# Tuning a minibinder against tRNA dimethylallyltransferase

The surface of tRNA dimethylallyltransferase covered by this minibinder is built from helices and loops, with hydrophobic side chains interspersed among polar and charged ones.

Target sequence: MQDDYTQQIHLICGSTGAGKTTYARELANKIGGVVFSIDEWMVSLFGEDAPESLSPAWIFPRVHRCEAQMWATALQLGRLGIPSILDFGFQRHEHRQRYAAFAKQAQLTIRLHVLDVDASVRWKRIEARNKEKGDTFHMEITRGMFDYIETTWELPGDDELVRTEQLPSN

Starting binder, 68 residues: PRRRRRRMSEKQRKAFAKFWREFDEQEKEAEKNDNDGPRQGLLIFFTSTFENFDGEEFEEVLREYFGE

Predicted complex (target, then binder):
């Protein structure tokens, strides 16, 4: 049983292969919080209804609505003293700043968790996953896909850091 | 919303087009076998990796690189 939780909102950020989902789950167990995963909500709410030809124009408005509803729920939990862990990708500085502003406006405390795993380590993890193709395998993440995703990754600056959790490379 | 959104650089636009081409190739192959794995993978990776709430810029890139 966790004894003390000082922050109400927890943002999990890290690039692909950093282990965000595992970290978020473990954090929730440790602090008695609730995880909100954008990936899980999108699949659960819209996966079966997705058009045959997926497009950014279909995807992004739904991501926005999911995030809005998850935030509204996190606000209610915060008023009840229950921490929320937001697993929204948080690749970009602007996205993280938006939620920091939301938390400030709601007078909720916030913590950013940074999984700064070396790219070579993350790529090895992705290669292993591509080869295993376990029961939950969806698609191969090619080197080209990984390289693009890396262009979107913006490591948090000092002005964003409240307290960070970094996993050691290799 | 009056916040200025950062636009993709030309390098980023080209990289996104390449990402989409590789997804599209996997999706077409999976469709032949009635496998929706790549579509679900796109939802998982795209939503957690690409945070552009209007999607318009990505649609412009797709039209530019793949045509109508």
């Amino acid at each position: 049983m966790q004894d003390d939780y000082t922050q109400q909102i927890h943002l999990i950020c890290g690039s692909t292969g950093a282990g965000k989902t595992t970290y978020a789950r473990e954090l929730a167990n440790k602090i008695g919080g609730v995880v909100f995963s954008i990936d899980e909500w999108m699949v659960s709410l819209f996966g079966e209804d997705a058009p045959e030809s997926l497009s950014p124009a279909w995807i992004f408005p739904r991501v926005h609505r999911c995030e809005a509803q998850m935030w509204a729920t996190a606000l209610q939990l915060g008023r009840l003293g229950i921490p929320s862990i937001l697993d929204f990708g948080f690749q970009r500085h602007e996205h993280r700043q938006r939620y920091a502003a939301f938390a400030k406006q709601a007078q909720l405390t916030i913590r950013l968790h940074v999984l700064d795993v070396d790219a070579s380590v993350r790529w090895k993890r992705i290669e292993a996953r591509n080869k295993e193709k376990g029961d939950t395998f969806h698609m191969e993440i090619t080197r080209g896909m990984f390289d693009y995703i890396e262009t979107t990754w913006e490591l948090p600056g000092d002005d964003e850091l409240v307290r960070t959790e970094q996993l050691p490379s290799n | 919303p009056r916040r200025r959104r950062r636009r993709m650089s030309e390098k980023q636009r080209k990289a996104f087009a390449k990402f989409w081409r590789e997804f599209d190739e996997q999706e077409k192959e999976a469709e032949k076998n009635d496998n929706d794995g790549p579509r679900q993978g796109l939802l998982i990776f795209f939503t957690s990796t690409f945070e552009n709430f209007d999607g318009e810029e990505f649609e412009e890139v797709l039209r530019e690189y793949f045509g109508e």

The binder's first helix lies across target Met145 and Tyr148, its second reaches target Asp39, Ile59 and Met139, and its third rests on target Pro56. All structures and binding changes here are computed, not measured.

Each trial modifies the current lead, meaning the best design so far, and is judged against it. Residues belong to the binder unless marked as the target's.

## Trial 1: Gly55Phe

Gly55, in the third helix, only grazes target Pro56 and Phe60. Variant Gly55Phe is predicted to lower affinity, so the starting design remains the current lead. No reliable bound arrangement emerges. Possibly a ring needs more room than glycine's position offers.

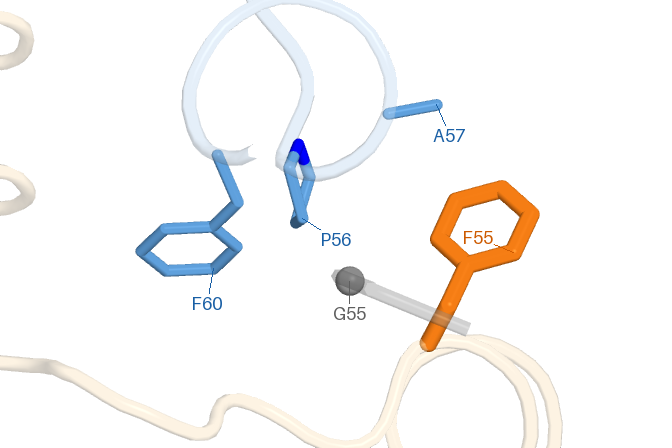
Gly55Phe, with the old residue in gray, the new in orange, and target Pro56, Ala57 and Phe60 in blue. The close-ups each come from a single predicted structure, whose polar contacts are dashed; the discussion ignores those that don't recur across predictions.

## Trial 2: Thr47Ser

Thr47, in the second helix, hydrogen-bonds to target Asp39 and touches target Met42 and Val63. When Thr47Ser is applied, binding is expected to strengthen, and this variant becomes the current lead.

Ser47 keeps only the contact with target Met42, but Leu43 gains target Met42 and Val43, and Gln40 hydrogen-bonds to the backbone of target Gly47. Removing threonine's methyl group may let the helix settle more comfortably, outweighing contacts lost elsewhere.

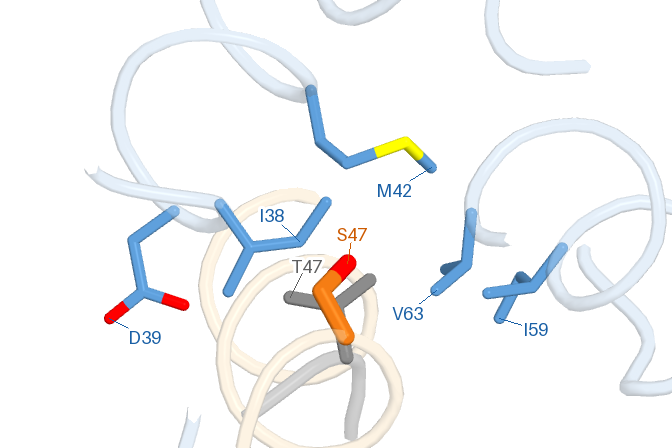
Thr47Ser beside target Asp39, Met42 and Val63.

## Trial 3: Phe16Tyr + Lys18Glu

In the first helix, Phe16 rests on target Tyr148 and Lys18 brushes target Gly144. If Phe16Tyr + Lys18Glu is made, the binder is predicted to bind worse, and the pair is dropped.

Tyr16 still meets target Tyr148, Glu18 has no lasting partner, and Phe50 leaves target Ile149. Either the added hydroxyl or the reversed charge could be responsible.

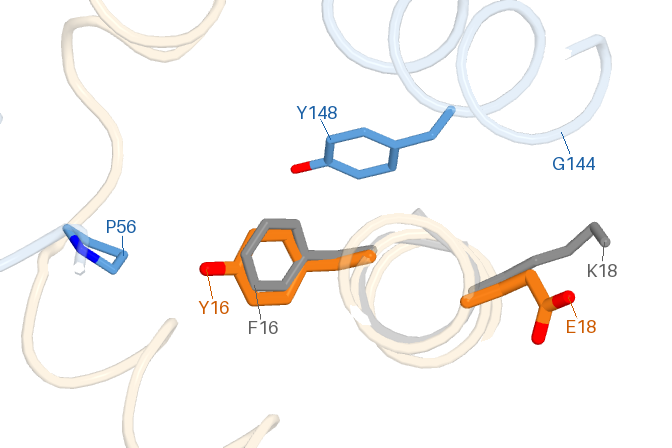
Phe16Tyr + Lys18Glu with target Pro56, Gly144 and Tyr148.

## Trial 4: Lys18Glu + Glu51Leu

Lys18 skims target Gly144, while loop residue Glu51 touches target His95 and forms a salt bridge with target Arg98. Variant Lys18Glu + Glu51Leu is modelled as affinity-lowering and is not kept.

Glu18 again finds no partner. Leu51 contacts target Val63 and His95 but cannot form a salt bridge. That loss may matter, although Lys18Glu prevents a clean attribution.

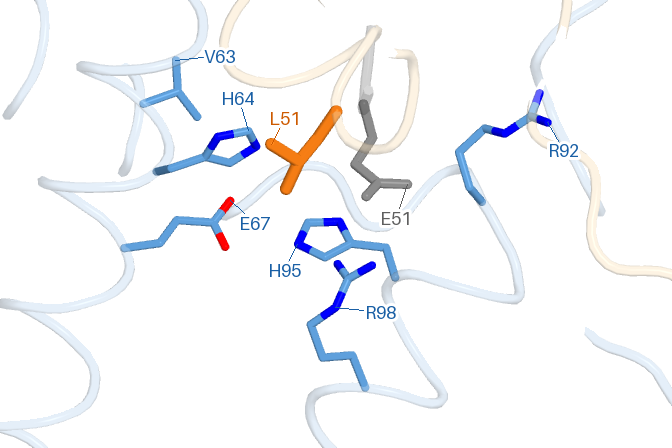
Glu51Leu near target Val63, His95 and Arg98.

## Trial 5: Phe16Asn + Phe46Met

Phe16 contacts target Tyr148, and Phe46, in the second helix, lies against target Pro56, Ile59 and Phe60. When Phe16Asn + Phe46Met is applied, predicted binding weakens greatly, and the current lead stands.

The variant cannot be placed with confidence. Losing both rings plausibly removes hydrophobic support, but their separate contributions are unknown.

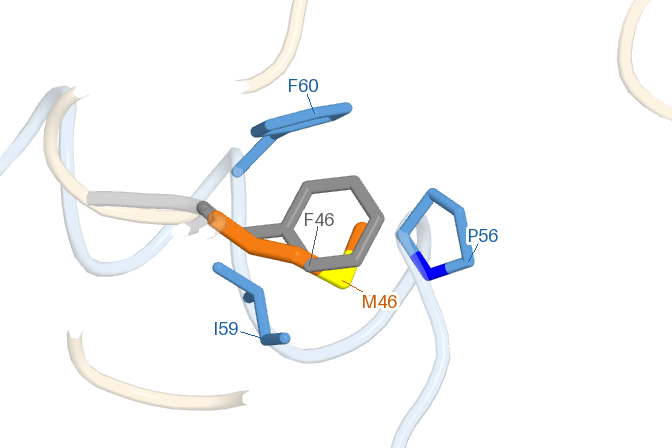
Phe46Met with target Pro56, Ile59 and Phe60.

## Trial 6: Pro38Glu + Ser47Ala

In the second helix, Pro38 touches target Met139 and Ser47 touches target Met42. If Pro38Glu + Ser47Ala is made, the binder is expected to bind worse, so neither substitution is retained.

Glu38 meets target His138 and Ala47 keeps target Met42, while Gln40 loses its hydrogen bond to target Gly47. The cost could come from losing proline's rigidity, serine's hydroxyl, or both.

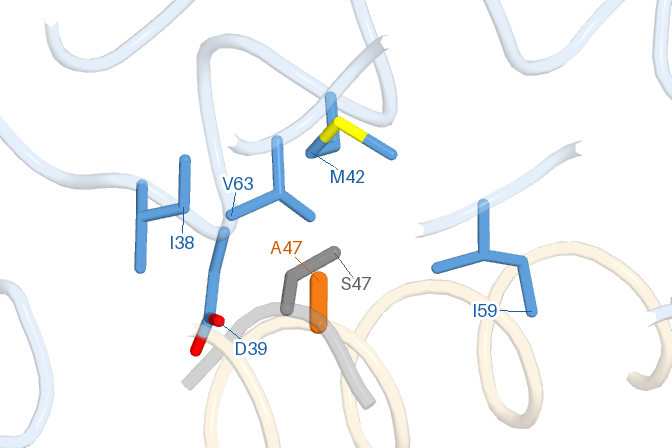
Ser47Ala beside target Asp39, Met42 and Ile59.

## Trial 7: Arg4Glu + Ile44Tyr

Arg4, in the N-terminal tail, has no persistent target contact. Ile44, in the second helix, touches target Asp39, Val43 and His138. Variant Arg4Glu + Ile44Tyr is predicted to enhance affinity greatly and becomes the current lead.

Glu4 remains unengaged and Tyr44 contacts only target Val43. Elsewhere, Lys18 settles onto target Gly144, and Trp20 gains target Leu54 and Ser55. The binder may be seated better overall, though this trial cannot credit either substitution alone.

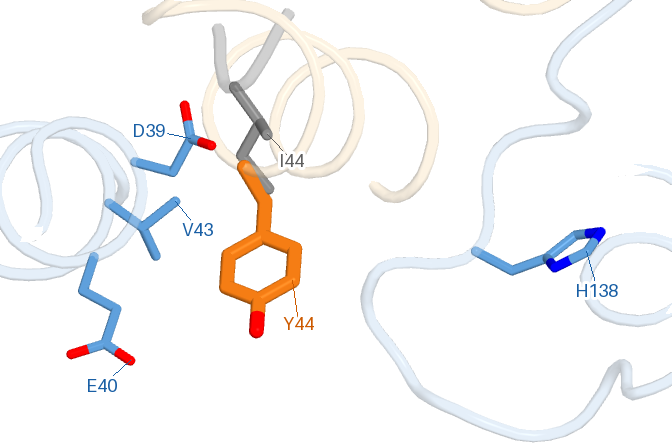
Ile44Tyr with target Asp39, Glu40, Val43 and His138.

## Trial 8: Pro1Met

Pro1 begins the tail and makes no lasting contact with the target. When Pro1Met is applied, binding is expected to weaken sharply, so proline stays.

Met1 is equally unengaged. Arg39 gains hydrogen bonds to the target backbone, while Leu43, Phe45 and Phe46 lose some packing. Nothing at the substituted position explains the result.

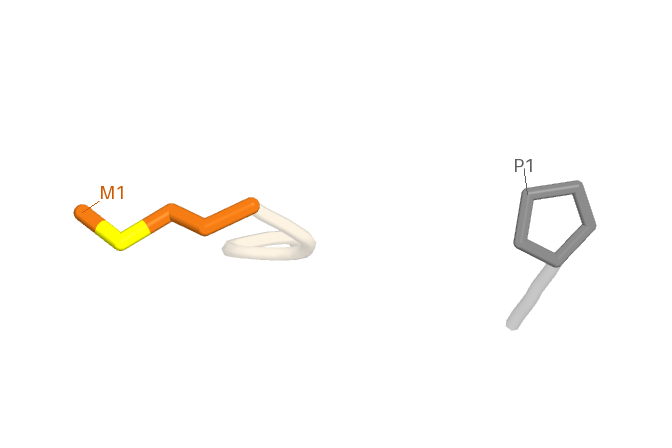
Pro1Met, with the old binder laid onto the new pose and no target residue close enough to draw.

## Trial 9: Pro38Leu

Pro38 now only brushes target His138 and Met139. If Pro38Leu is made, the binder is predicted to bind worse, and the current lead is unchanged.

Leu38 packs against both residues, but Arg39 and Leu42 leave target Leu54, and Gln40 loses its bond to target Gly47. Closer local packing seems to come at the neighbours' expense.

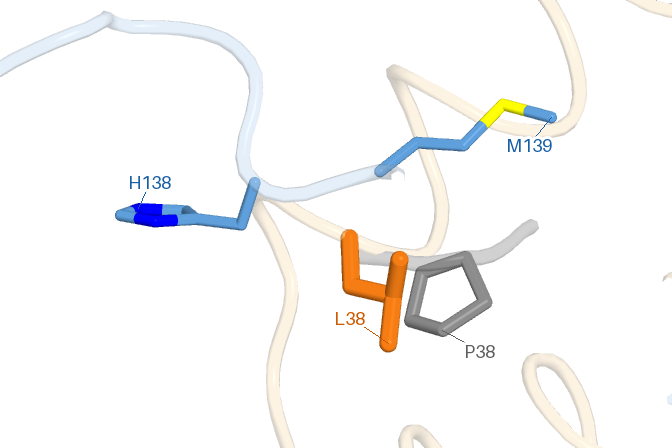
Pro38Leu beside target His138 and Met139.

## Trial 10: Arg5Gly

Arg5 is a tail residue without a regular partner on the target. Variant Arg5Gly is computed to lower affinity substantially and is discarded.

The Gly5 backbone hydrogen-bonds to target Arg92, while Phe46 loses target Met145 and Glu59 loses target Pro56. Glycine's flexibility or the missing charge might alter the fit, but the cause is unclear.

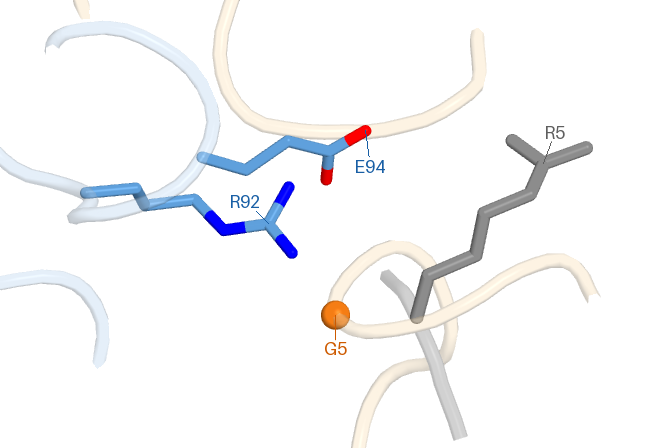
Arg5Gly with target Arg92 and Glu94.

## Trial 11: Glu31Ala

Glu31, in the first helix, sits near another negative charge, target Glu52. When Glu31Ala is applied, modelled binding weakens markedly, and glutamate is retained.

Ala31 has no stable contact. Phe45 loses target Arg129, and Phe46 loses target Met139 and Ile141. Any relief from repulsion appears to be outweighed by changes in the second helix.

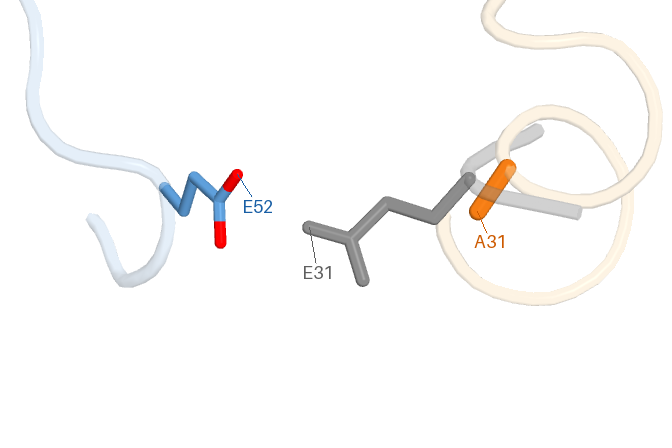
Glu31Ala near target Glu52.

## Trial 12: Trp20Met

Trp20, in the first helix, spreads over target Leu54, Ser55 and Pro56. If Trp20Met is made, the binder is expected to bind far worse, so tryptophan stays.

Met20 merely grazes target Leu54 and Pro56, and Glu59 loses its hydrogen bond to target Ala57. A slender, flexible chain probably cannot cover this stretch as the broad indole ring does.

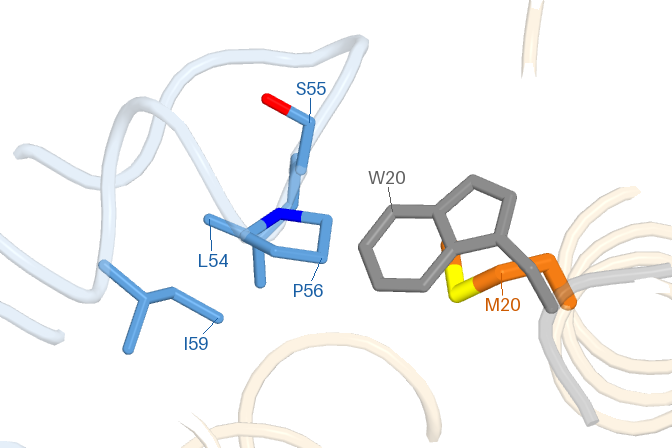
Trp20Met with target Leu54, Ser55 and Pro56.

## Trial 13: Tyr44Phe

Tyr44 leans on target Val43. Variant Tyr44Phe, which removes only a hydroxyl, is predicted to lower affinity greatly and is set aside.

Phe44 keeps target Val43 and adds target Asp39, while Lys18, Leu43 and Phe45 lose existing contacts. This comparison isolates the hydroxyl as valuable. It may suit the polar surroundings of target Asp39 and Glu40, although no hydrogen bond from it is seen.

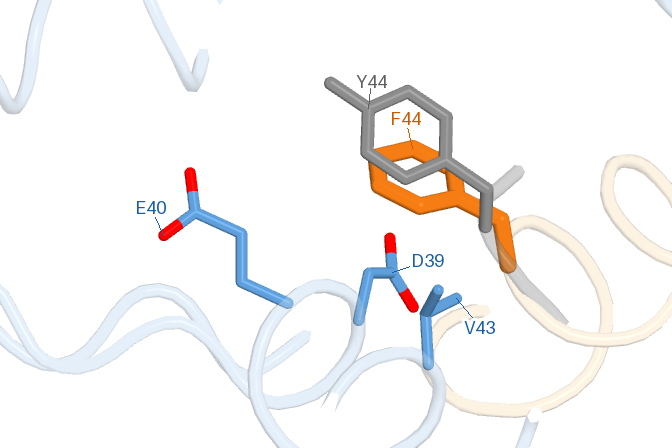
Tyr44Phe beside target Asp39, Glu40 and Val43.

## Trial 14: Glu59Arg

Glu59, in the third helix, touches target Pro56 and Ala57 and hydrogen-bonds to the latter's backbone. When Glu59Arg is applied, binding is predicted to weaken severely, and the current lead stands.

The variant's placement is uncertain. A carboxylate can accept a hydrogen bond from a backbone NH, whereas arginine's side chain cannot, which may explain the preference.

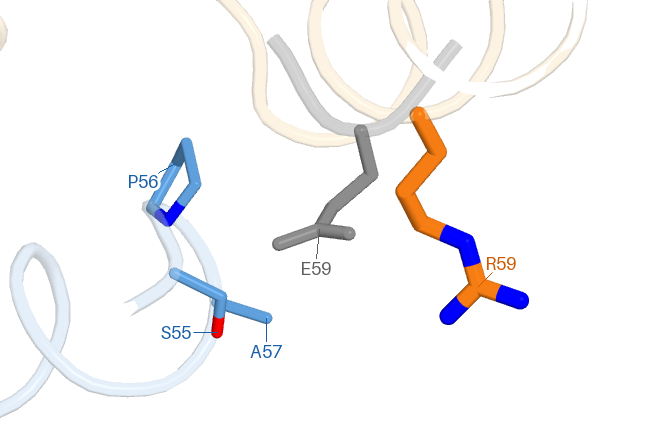
Glu59Arg with target Ser55, Pro56 and Ala57.

## Trial 15: Phe53Asp

Phe53, in the loop after the second helix, has no sustained target contact. If Phe53Asp is made, the binder is expected to bind worse, so phenylalanine remains.

Asp53 forms a salt bridge with target Arg98, but Leu43 trades target Trp58 and Ile59 for target Met42 and Val43. The ring may support the binder's own shape in a way the new charge pair cannot repay.

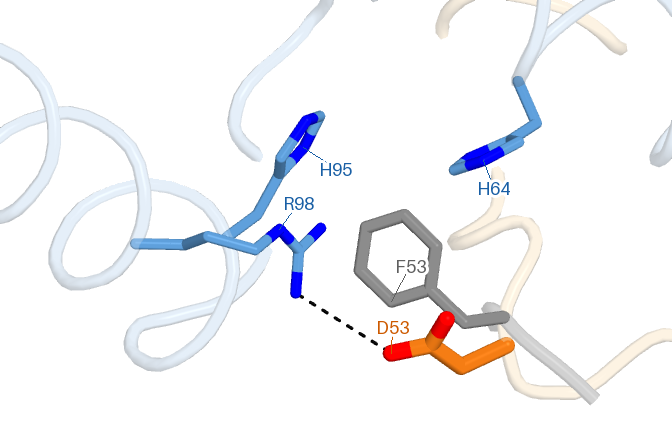
Phe53Asp near target His64, His95 and Arg98.

## Trial 16: Phe23Leu

Phe23, in the first helix, spans target Leu54 and Met139. Variant Phe23Leu is modelled as strongly affinity-lowering and is dropped.

Leu23 reaches only target Met139, and Leu43 loses target Trp58 and Ile59. Leucine preserves hydrophobicity but apparently lacks the reach to bridge the two target loops.

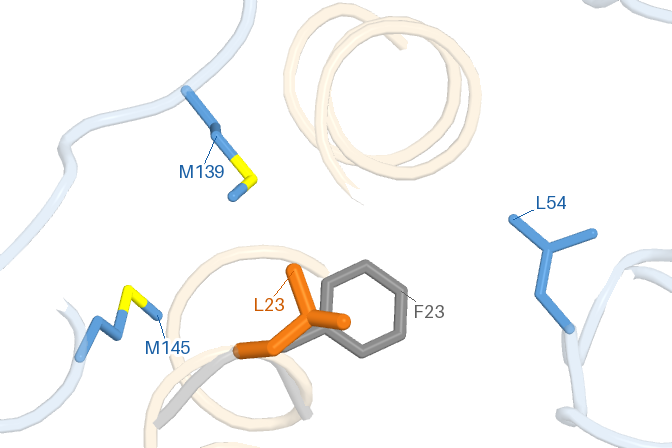
Phe23Leu with target Leu54, Met139 and Met145.

## Trial 17: Phe19Glu

Phe19, also in the first helix, sits against target Met145 and Tyr148. When Phe19Glu is applied, predicted binding falls steeply, and the substitution is rejected.

No dependable pose is found. Burying a carboxylate against this largely nonpolar patch would probably strip it of water without offering a compensating charge.

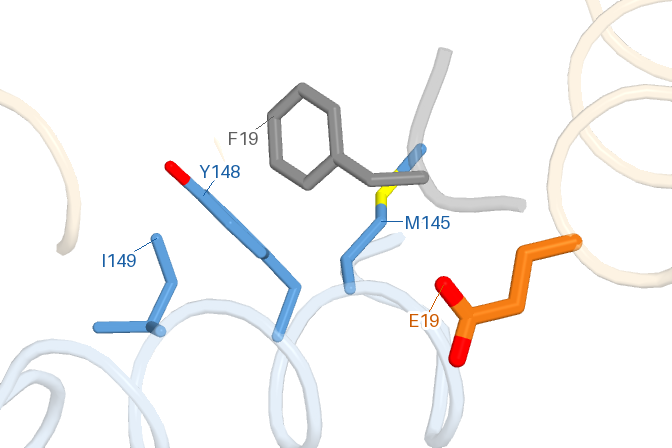
Phe19Glu laid onto the earlier design's pose, with target Met145, Tyr148 and Ile149.

## Trial 18: Gln12Ala

Gln12, early in the first helix, touches target Thr151 and hydrogen-bonds to its backbone. If Gln12Ala is made, the binder is predicted to bind far worse, so glutamine is kept.

Ala12 only skims target Tyr148, and Leu43 and Phe46 lose some packing. A methyl group cannot supply the hydrogen bond, which likely holds this end of the helix in place.

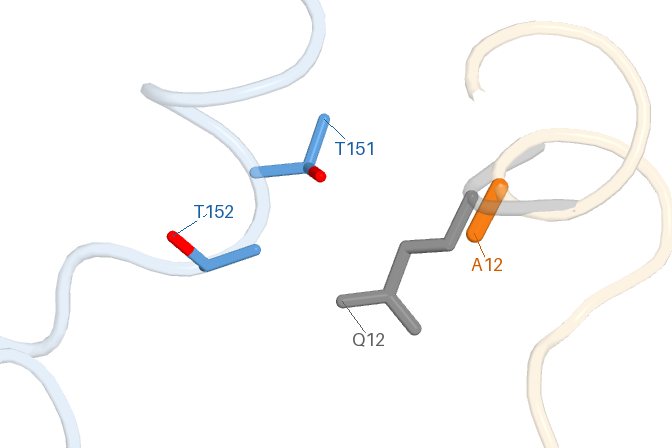
Gln12Ala beside target Thr151 and Thr152.

## What this target wants from a binder

The best design is Arg4Glu + Ile44Tyr + Thr47Ser. It is predicted to bind far better than the starting design, and its interface is modelled with confidence.

Final sequence: PRRERRRMSEKQRKAFAKFWREFDEQEKEAEKNDNDGPRQGLLYFFSSTFENFDGEEFEEVLREYFGE

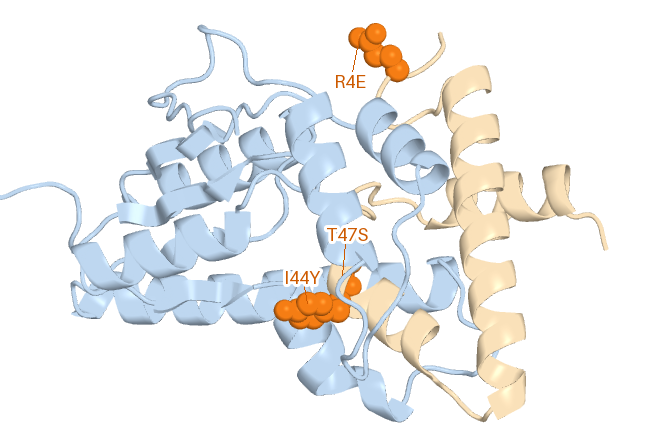
The final complex, with the target pale blue, the binder pale orange, and side chains that differ from the start as orange spheres.

In the first helix, the predictions favor broad aromatic side chains: Phe19 on target Met145 and Tyr148, Trp20 over target Leu54 to Pro56, and Phe23 between target Leu54 and Met139. They also favor polar groups that reach the target's backbone, Gln12 at target Thr151 and Glu59 at target Ala57. Phe16, Phe46 and Glu51 seem worth keeping, although each is tested only alongside another substitution.

In the second helix, the predictions favor a small serine over threonine at position 47, beside target Asp39 and Met42. Position 44 prefers tyrosine, with its hydroxyl, against target Val43, and position 38 does best with proline among the residues tried.

The predictions argue against shrinking the interface aromatics, placing charge on the hydrophobic patch, or removing side chains that bond to the target's backbone. They also caution against judging a substitution by one new salt bridge or one relieved repulsion. Even tail substitutions can shift computed binding greatly for no evident reason, so the contribution of Arg4Glu remains unresolved.